Biochemist: The target is a bacterial DUF1937 domain-containing protein: MKIYLACPYSHKDYSVCEYRVDIADKIAGILMKAGHVVFSPLSHSHPISKVLKGVSHLDHNFWLAQDLPILVEWADKMIIVCAPGWTESFGIHIEKVNADEFGIPVEHLYWNKIEEMLKENG

The starting binder is a nanobody, numbered sequentially: EVQLLESGGGLVQPGGSLRLSCAASGRTSNIKAMGWFRQAPGKGREFVATIRLKSGKTYYGDSVKGRFTISRDNSKNTAYLQMNSLRAEDTAVYYCAAPGFKTYGGVPIIIITYWGQGTQVTVSS

Modelled complex:
Amino acid sequence: MKIYLACPYSHKDYSVCEYRVDIADKIAGILMKAGHVVFSPLSHSHPISKVLKGVSHLDHNFWLAQDLPILVEWADKMIIVCAPGWTESFGIHIEKVNADEFGIPVEHLYWNKIEEMLKENG
Amino acid sequence: EVQLLESGGGLVQPGGSLRLSCAASGRTSNIKAMGWFRQAPGKGREFVATIRLKSGKTYYGDSVKGRFTISRDNSKNTAYLQMNSLRAEDTAVYYCAAPGFKTYGGVPIIIITYWGQGTQVTVSS
């Protein structure tokens, strides 16, 4: 399947932002090994944000403008990485609004399942 | 063009209540939803609640679910956020927000295109 992997990012502590990217990278890799085609916005945008001048890594609309066309035109479904704080995530909320509007199915990957997946060799 | 104007913020004791209002003006037919985000000092802007104006369908962040209620009055182009059982962690600037369509790379998407000026809510003993 073509999977858009949504994951919360923004946090006042940059180390939490990096931890969230690490989770997204690992889950994306597991899904790729299972034969899916995966777009992970955090995995795509985080390296770019480290070298891009003049744009904050917290500028939600800037980064979502890159991600949302992929969600609405490419994805078969969105999987939400339900890491702690995901319901208050700005990015997740906007991604869900777009998924609802454009008829993209949404699947929740809850934290207990994430922990199981990360513990197993995927 | 849409303009959003918040009101109803203020200082309140823990356990108290406030009701925020957001009046939309201008080309209000361009918006299909209204909601609130909030930002505490030194923190990022977080999602609070949203309502689809036509259907009335609502969605809440877990930190406010059961305590806050979003509603709308379509005849007044106004959304309301009833905030009950307020706690210190609810202290923030509350921003009314409305999504709009934008086109990037030939693809219509939805982002937050309209923001209010923000209204301060302070919960302290």
């Amino acid at each position: 399947m073509k999977i858009y992997l949504a994951c919360p990012y923004s946090h006042k502590d940059y180390s939490v932002c990096e931890y969230r990217v690490d989770i997204a990278d690992k889950i994306a890799g597991i899904l790729m090994k299972a034969g899916h085609v995966v777009f992970s916005p955090l995995s795509h945008s985080h390296p770019i944000s480290k070298v891009l001048k003049g744009v904050s890594h917290l500028d939600h609309n800037f980064w979502l403008a890159q991600d949302l066309p992929i969600l609405v035109e490419w994805a078969d479904k969105m999987i939400i990485v339900c890491a702690p704080g995901w319901t208050e995530s700005f990015g997740i909320h906007i991604e869900k609004v777009n998924a609802d509007e454009f008829g993209i199915p949404v699947e929740h990957l809850y934290w207990n399942k994430i922990e199981e997946m990360l513990k197993e060799n995927g | 063009e849409v303009q959003l104007l918040e009101s109803g913020g203020g200082l309140v004791q823990p356990g108290g209540s406030l009701r925020l209002s957001c009046a939309a003006s201008g080309r209000t037919s361009n918006i299909k939803a209204m909601g609130w985000f909030r930002q505490a000092p030194g923190k990022g802007r977080e999602f609070v609640a949203t309502i689809r104006l036509k259907s009335g369908k609502t969605y809440y962040g877990d930190s406010v679910k059961g305590r806050f209620t979003i509603s709308r009055d379509n005849s007044k182009n106004t959304a309301y956020l009833q905030m009950n059982s307020l706690r210190a962690e609810d202290t923030a600037v509350y921003y009314c927000a409305a999504p709009g369509f934008k086109t990037y790379g030939g693809v219509p998407i939805i982002i937050i295109t309209y923001w209010g000026q923000g209204t301060q809510v302070t919960v302290s003993s």

Structural biologist: All structures and effects here are computed by prediction, not measured.

Biochemist: Does p.Pro108Asp + p.Ile109Trp + p.Ile112Met render the binder less effective at binding?

Structural biologist: Yes, far less effective, as predicted. In the starting template, CDR3's Ile109 rests on target Leu68 and Pro69, and Ile112 on target Ile94, while Pro108 grazes target Val72 and Phe102. Added charge or bulk may disrupt this hydrophobic fit, but no reliable pose emerges.

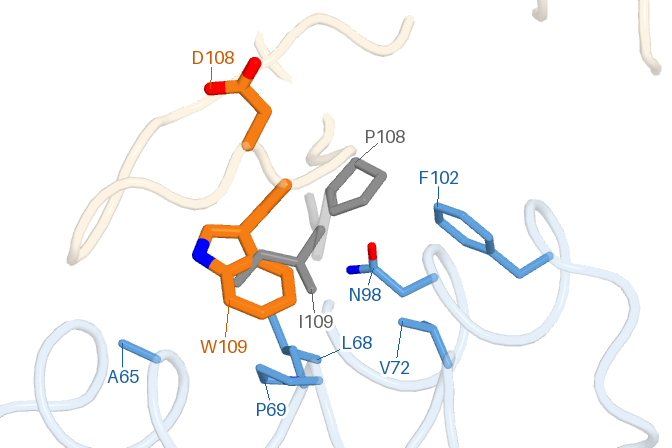
Positions 108 and 109 in p.Pro108Asp + p.Ile109Trp near target Leu68, Pro69 and Phe102, with old side chains gray, new ones orange and target residues blue. Throughout, dashed lines are the polar contacts of just the one model drawn; only those that persist from model to model count as bonds in the text.

Biochemist: How would you rate p.Gly106Lys?

Structural biologist: Neutral, most likely, so the template stays. Neither residue makes steady target contact at this CDR3 position, and a new contact between binder Lys43 and target Lys12 brings no evident benefit.

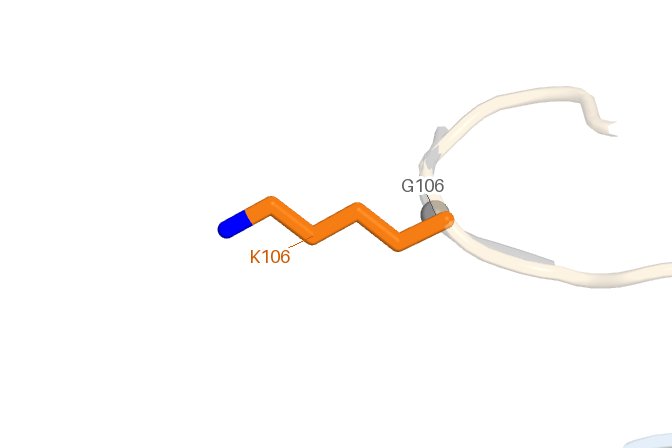
The p.Gly106Lys site, with no target residue close enough to draw.

Biochemist: Is p.Gly100Glu affinity-enhancing, affinity-reducing or neutral?

Structural biologist: Affinity-reducing in the prediction. Neither residue steadily touches the target from this CDR3 position, and binder Pro108 even gains packing against target Phe102. The contacts don't explain the loss.

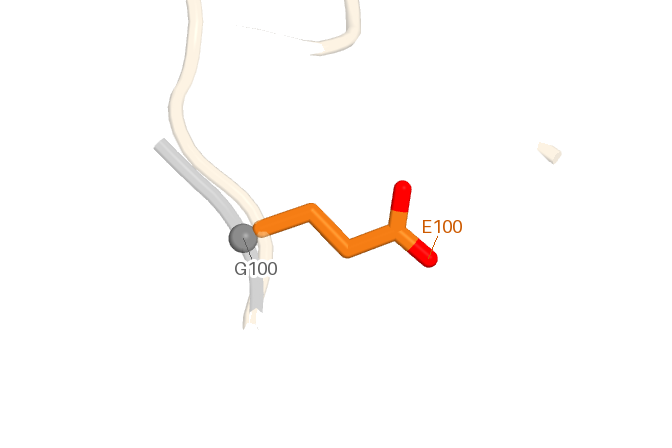
The p.Gly100Glu site, with no target residue in range.

Biochemist: Does p.Ile110Thr improve recognition?

Structural biologist: No, predicted recognition worsens greatly. CDR3's Ile110 lies against target Val97 and Glu101, with a backbone hydrogen bond to Asn98. Threonine keeps the Val97 and Asn98 contacts but trades packing on Glu101 for a hydrogen bond. Binder Phe101 also loses target Glu101 and Phe102. A small polar side chain probably cannot replace isoleucine's hydrophobic surface.

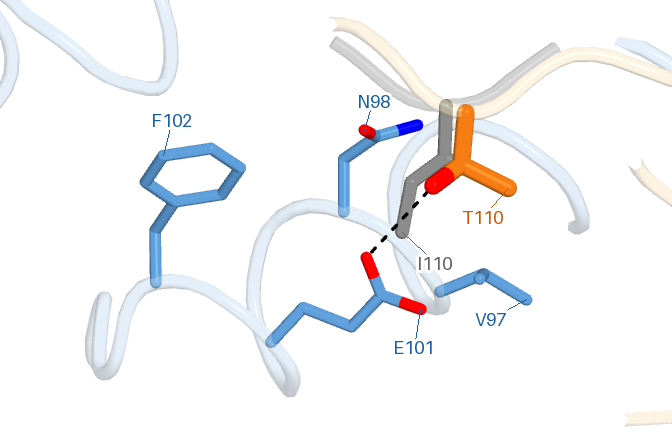
The p.Ile110Thr site beside target Val97, Asn98 and Glu101.

Biochemist: Is p.Pro108Phe + p.Ile110Leu + p.Ile111Gln worse than the template?

Structural biologist: Yes, it is predicted to be much worse, with no dependable pose. Binder Pro108 and Ile111 only brush the target, the latter at Asn61, Leu68 and Ile94. Leucine could alter the closer fit at 110, but the substitutions' effects are inseparable.

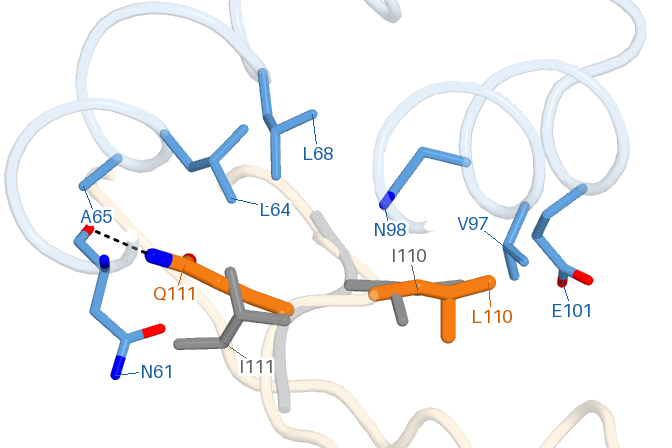
Positions 110 and 111 in p.Ile110Leu + p.Ile111Gln near target Asn61, Leu68, Val97 and Asn98.

Biochemist: Does p.Arg52Leu make the binder less effective?

Structural biologist: Yes, less effective in the model. CDR2's Arg52 forms a salt bridge with target Asp100, whereas leucine merely touches it. Binder Glu46 also ends up near the like-charged target Glu88. Losing the charge pair is the likely cost.

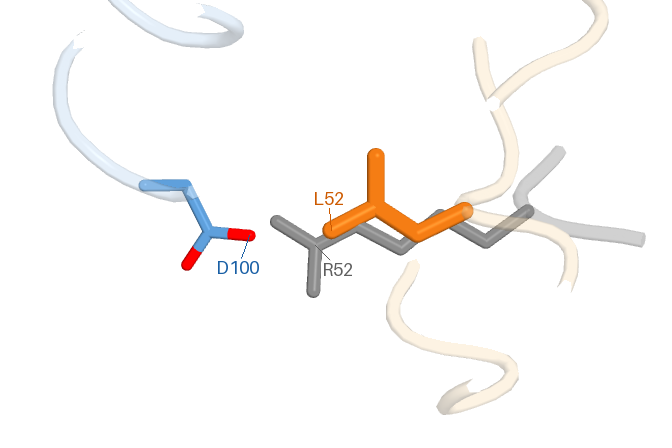
The p.Arg52Leu site beside target Asp100.

Biochemist: Rate p.Phe101Leu + p.Ile109Tyr + p.Ile110Tyr.

Structural biologist: Very harmful, most likely. Binder position 101 loses target Glu101 and Phe102. Tyr109 retains target Leu68 and Pro69, while Tyr110 reaches target Phe102 but gives up Val97. Binder Tyr104 also leaves target Ala65. Two large rings may fit poorly where isoleucines sat, though neither is tested alone.

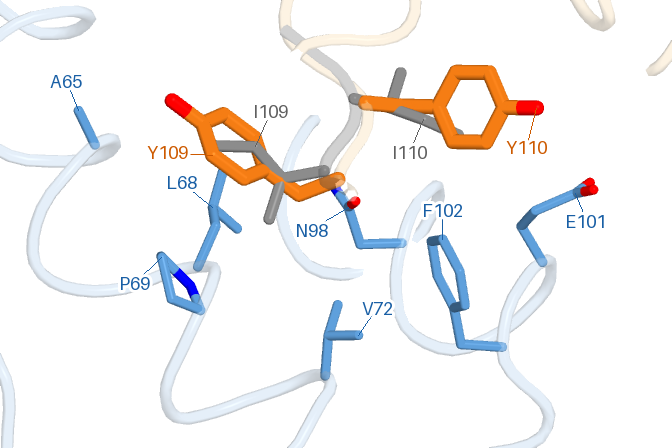
Positions 109 and 110 in p.Ile109Tyr + p.Ile110Tyr near target Leu68, Pro69, Glu101 and Phe102.

Biochemist: How do you classify p.Tyr104Thr + p.Ile112Tyr + p.Thr113Arg?

Structural biologist: Strongly affinity-reducing, by prediction. Within CDR3, Thr104 keeps target Ala65 and adds Pro69, Tyr112 keeps target Ile94 and adds a hydrogen bond to His93, and position 113 still lacks a steady partner. However, binder Arg52 loses its salt bridge to target Asp100, so the local gains may come at the expense of the wider fit.

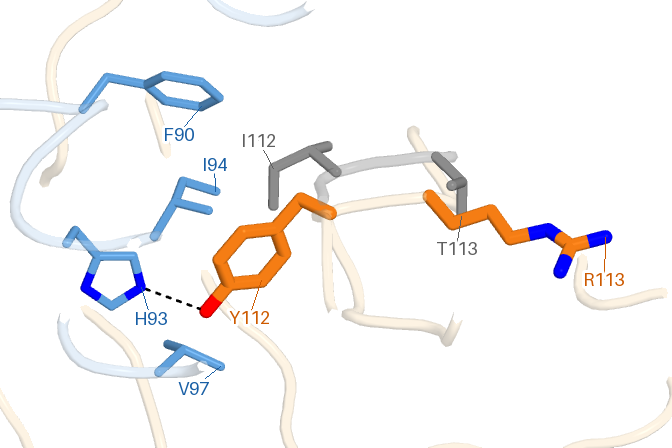
Positions 112 and 113 in p.Ile112Tyr + p.Thr113Arg near target Phe90, His93 and Ile94.

Biochemist: Does p.Arg52Phe + p.Tyr59Lys + p.Ile112Arg confer improved recognition?

Structural biologist: No, predicted recognition falls sharply, and the pose is uncertain. CDR2's Tyr59 has no steady contact to lose. Phenylalanine cannot form the salt bridge to target Asp100, and arginine puts a charge where isoleucine meets target Ile94. Either could contribute.

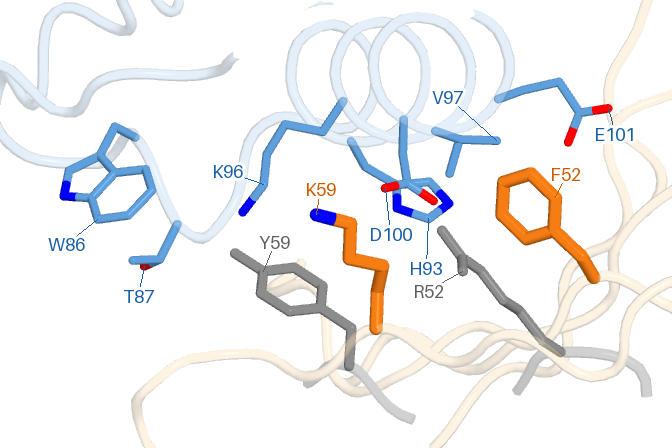
Positions 52 and 59 in p.Arg52Phe + p.Tyr59Lys near target His93, Val97 and Asp100.

Biochemist: Is p.Lys32Arg + p.Leu53Val + p.Phe101Leu worse than the template?

Structural biologist: No, it is predicted to be better, and becomes the template. In CDR1, Lys32 hardly reaches target Glu101, whereas Arg32 packs against it and forms a salt bridge. Binder Arg52 also pairs with that glutamate, and binder Thr50 hydrogen-bonds to target His93. CDR2's position 53 stays out of steady contact, and Leu101 only skims target Phe102. Better charge pairing plausibly outweighs the lost aromatic packing, but no substitution is isolated.

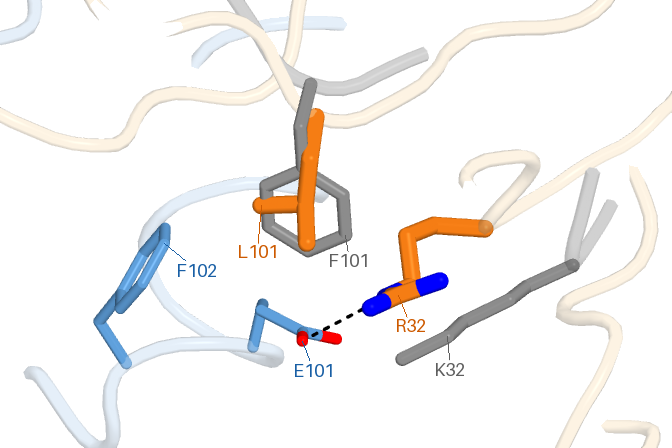
Positions 32 and 101 in p.Lys32Arg + p.Phe101Leu beside target Glu101 and Phe102.

Biochemist: On this template, does p.Gly100Glu make the binder less effective?

Structural biologist: No, the prediction is about equally effective, and glycine stays. Again neither residue makes steady target contact. The earlier penalty seems to depend on the surrounding sequence.

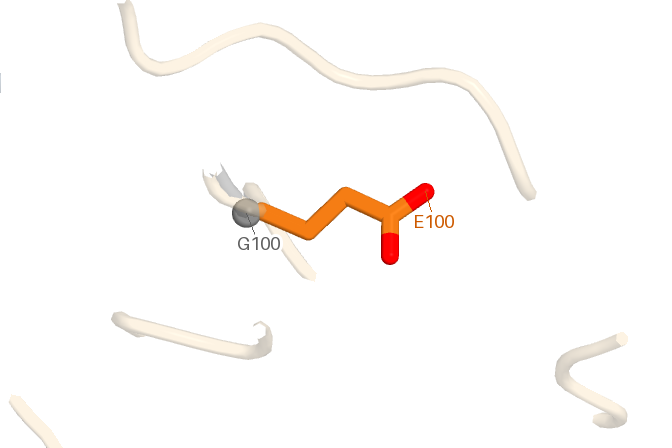
The p.Gly100Glu site on this template, with no target residue near enough to show.

Biochemist: What is your rating of p.Pro99Leu?

Structural biologist: Beneficial, most likely, and it joins the template. Proline at this CDR3 position just grazes target Ile94, while leucine packs against both Ile94 and Val97, apparently filling out a hydrophobic patch. In CDR2, Arg52 leaves target Val97 and Tyr59 now touches it. Target Asp100 gains a hydrogen bond from binder Tyr59 and a salt bridge from binder Lys57.

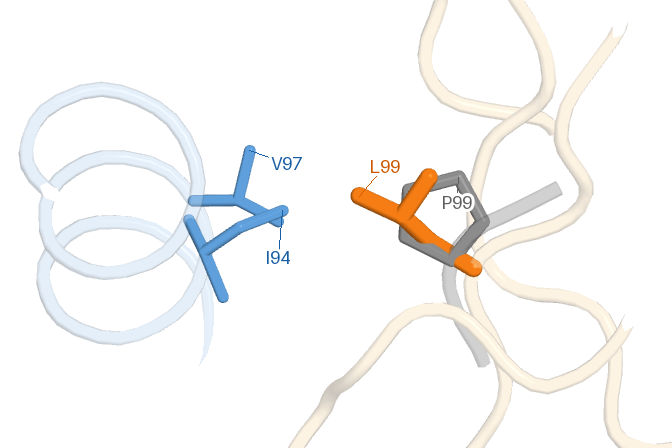
The p.Pro99Leu site beside target Ile94 and Val97.

Biochemist: How would you classify p.Ile112Tyr alone?

Structural biologist: Strongly affinity-reducing in the model. Ile112 now contacts target Phe90 and Ile94, with a backbone hydrogen bond to Asn61. Tyrosine keeps Phe90 and that bond but loses Ile94, and the binder shifts. Framework Phe37 leaves target Phe90, and framework Phe47 loses its backbone bond to target Glu88. The ring is probably too bulky to preserve the wider fit.

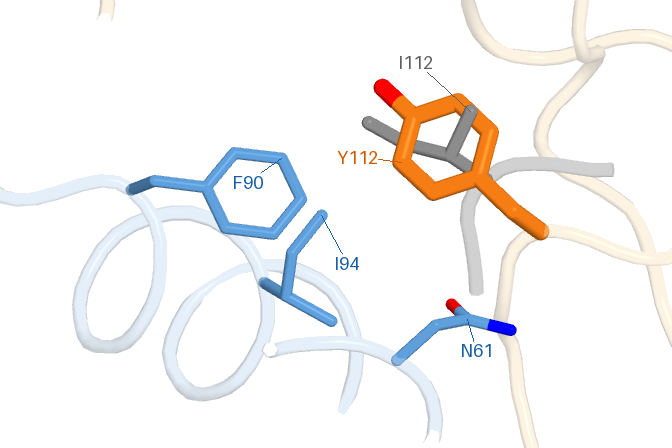
The p.Ile112Tyr site beside target Asn61, Phe90 and Ile94.

Biochemist: Is recognition improved by p.Leu101Tyr + p.Pro108Leu + p.Ile111Arg?

Structural biologist: No, it is predicted to worsen greatly, with no trustworthy pose. In the template, Pro108 rests on target Phe102, Leu101 brushes the same ring, and Ile111 contacts target Asn61. Three larger side chains might crowd the interface or reshape CDR3.

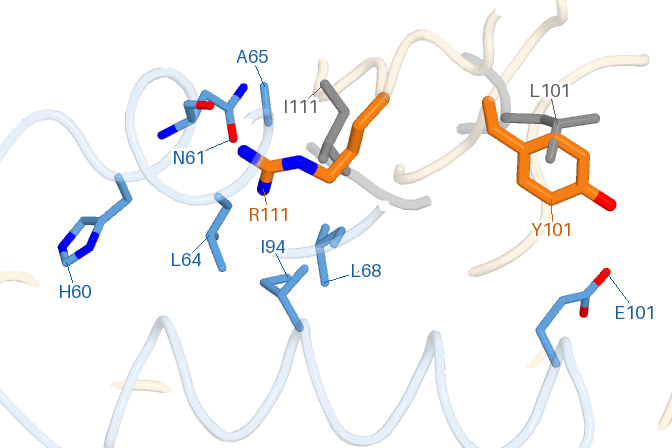
Positions 101 and 111 in p.Leu101Tyr + p.Ile111Arg, overlaid on the template's pose near target Asn61, Leu68 and Glu101.

Biochemist: Is p.Ile110Asn worse than the template?

Structural biologist: Yes, far worse by prediction. Asparagine keeps the backbone bond to target Asn98 and hydrogen-bonds to Glu101, but loses isoleucine's packing against Val97, Glu101 and Phe102. Framework Glu46 and Phe47 also let go of target Glu88. As with threonine, a hydrogen bond seems a poor exchange for hydrophobic contact.

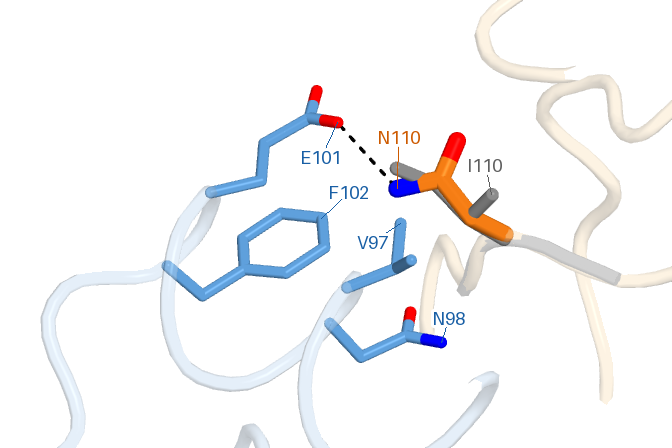
The p.Ile110Asn site beside target Val97, Asn98, Glu101 and Phe102.

Biochemist: Which design is best overall?

Structural biologist: The one carrying p.Lys32Arg + p.Leu53Val + p.Pro99Leu + p.Phe101Leu, confidently modelled and predicted to bind far better than the start: EVQLLESGGGLVQPGGSLRLSCAASGRTSNIRAMGWFRQAPGKGREFVATIRVKSGKTYYGDSVKGRFTISRDNSKNTAYLQMNSLRAEDTAVYYCAALGLKTYGGVPIIIITYWGQGTQVTVSS

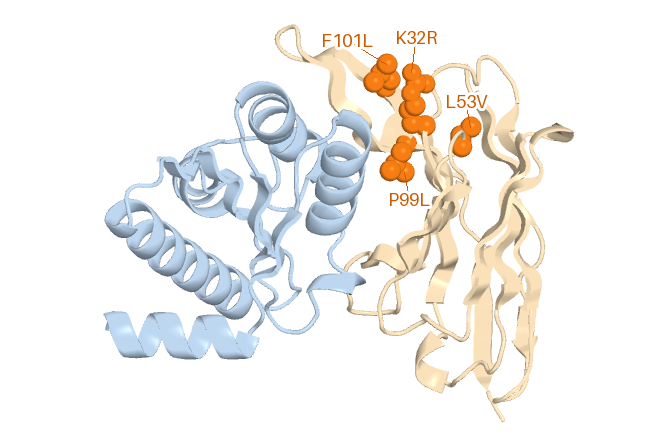
The final complex, with the target pale blue, the binder pale orange and substituted side chains as orange spheres.

Biochemist: What does this target want from a binder?

Structural biologist: The predictions favor aliphatic CDR3 side chains against its helices: Leu99 on target Ile94 and Val97, Ile109 on Leu68 and Pro69, Ile110 on Val97 and Phe102, and Ile112 on Phe90 and Ile94. They also favor positive charge at its acidic patch, with binder Arg32 and Arg52 at target Glu101, and binder Lys57 at target Asp100. Framework Phe37 and Trp115 cover target Phe90, while framework Phe47, Asp62 and Ser63 hydrogen-bond to target Glu88.

They disfavor small polar residues at binder position 110, tyrosine at 112 and losing the charge at 52. Adding charge at 100 or 106, which lack steady target contact, brings no predicted gain.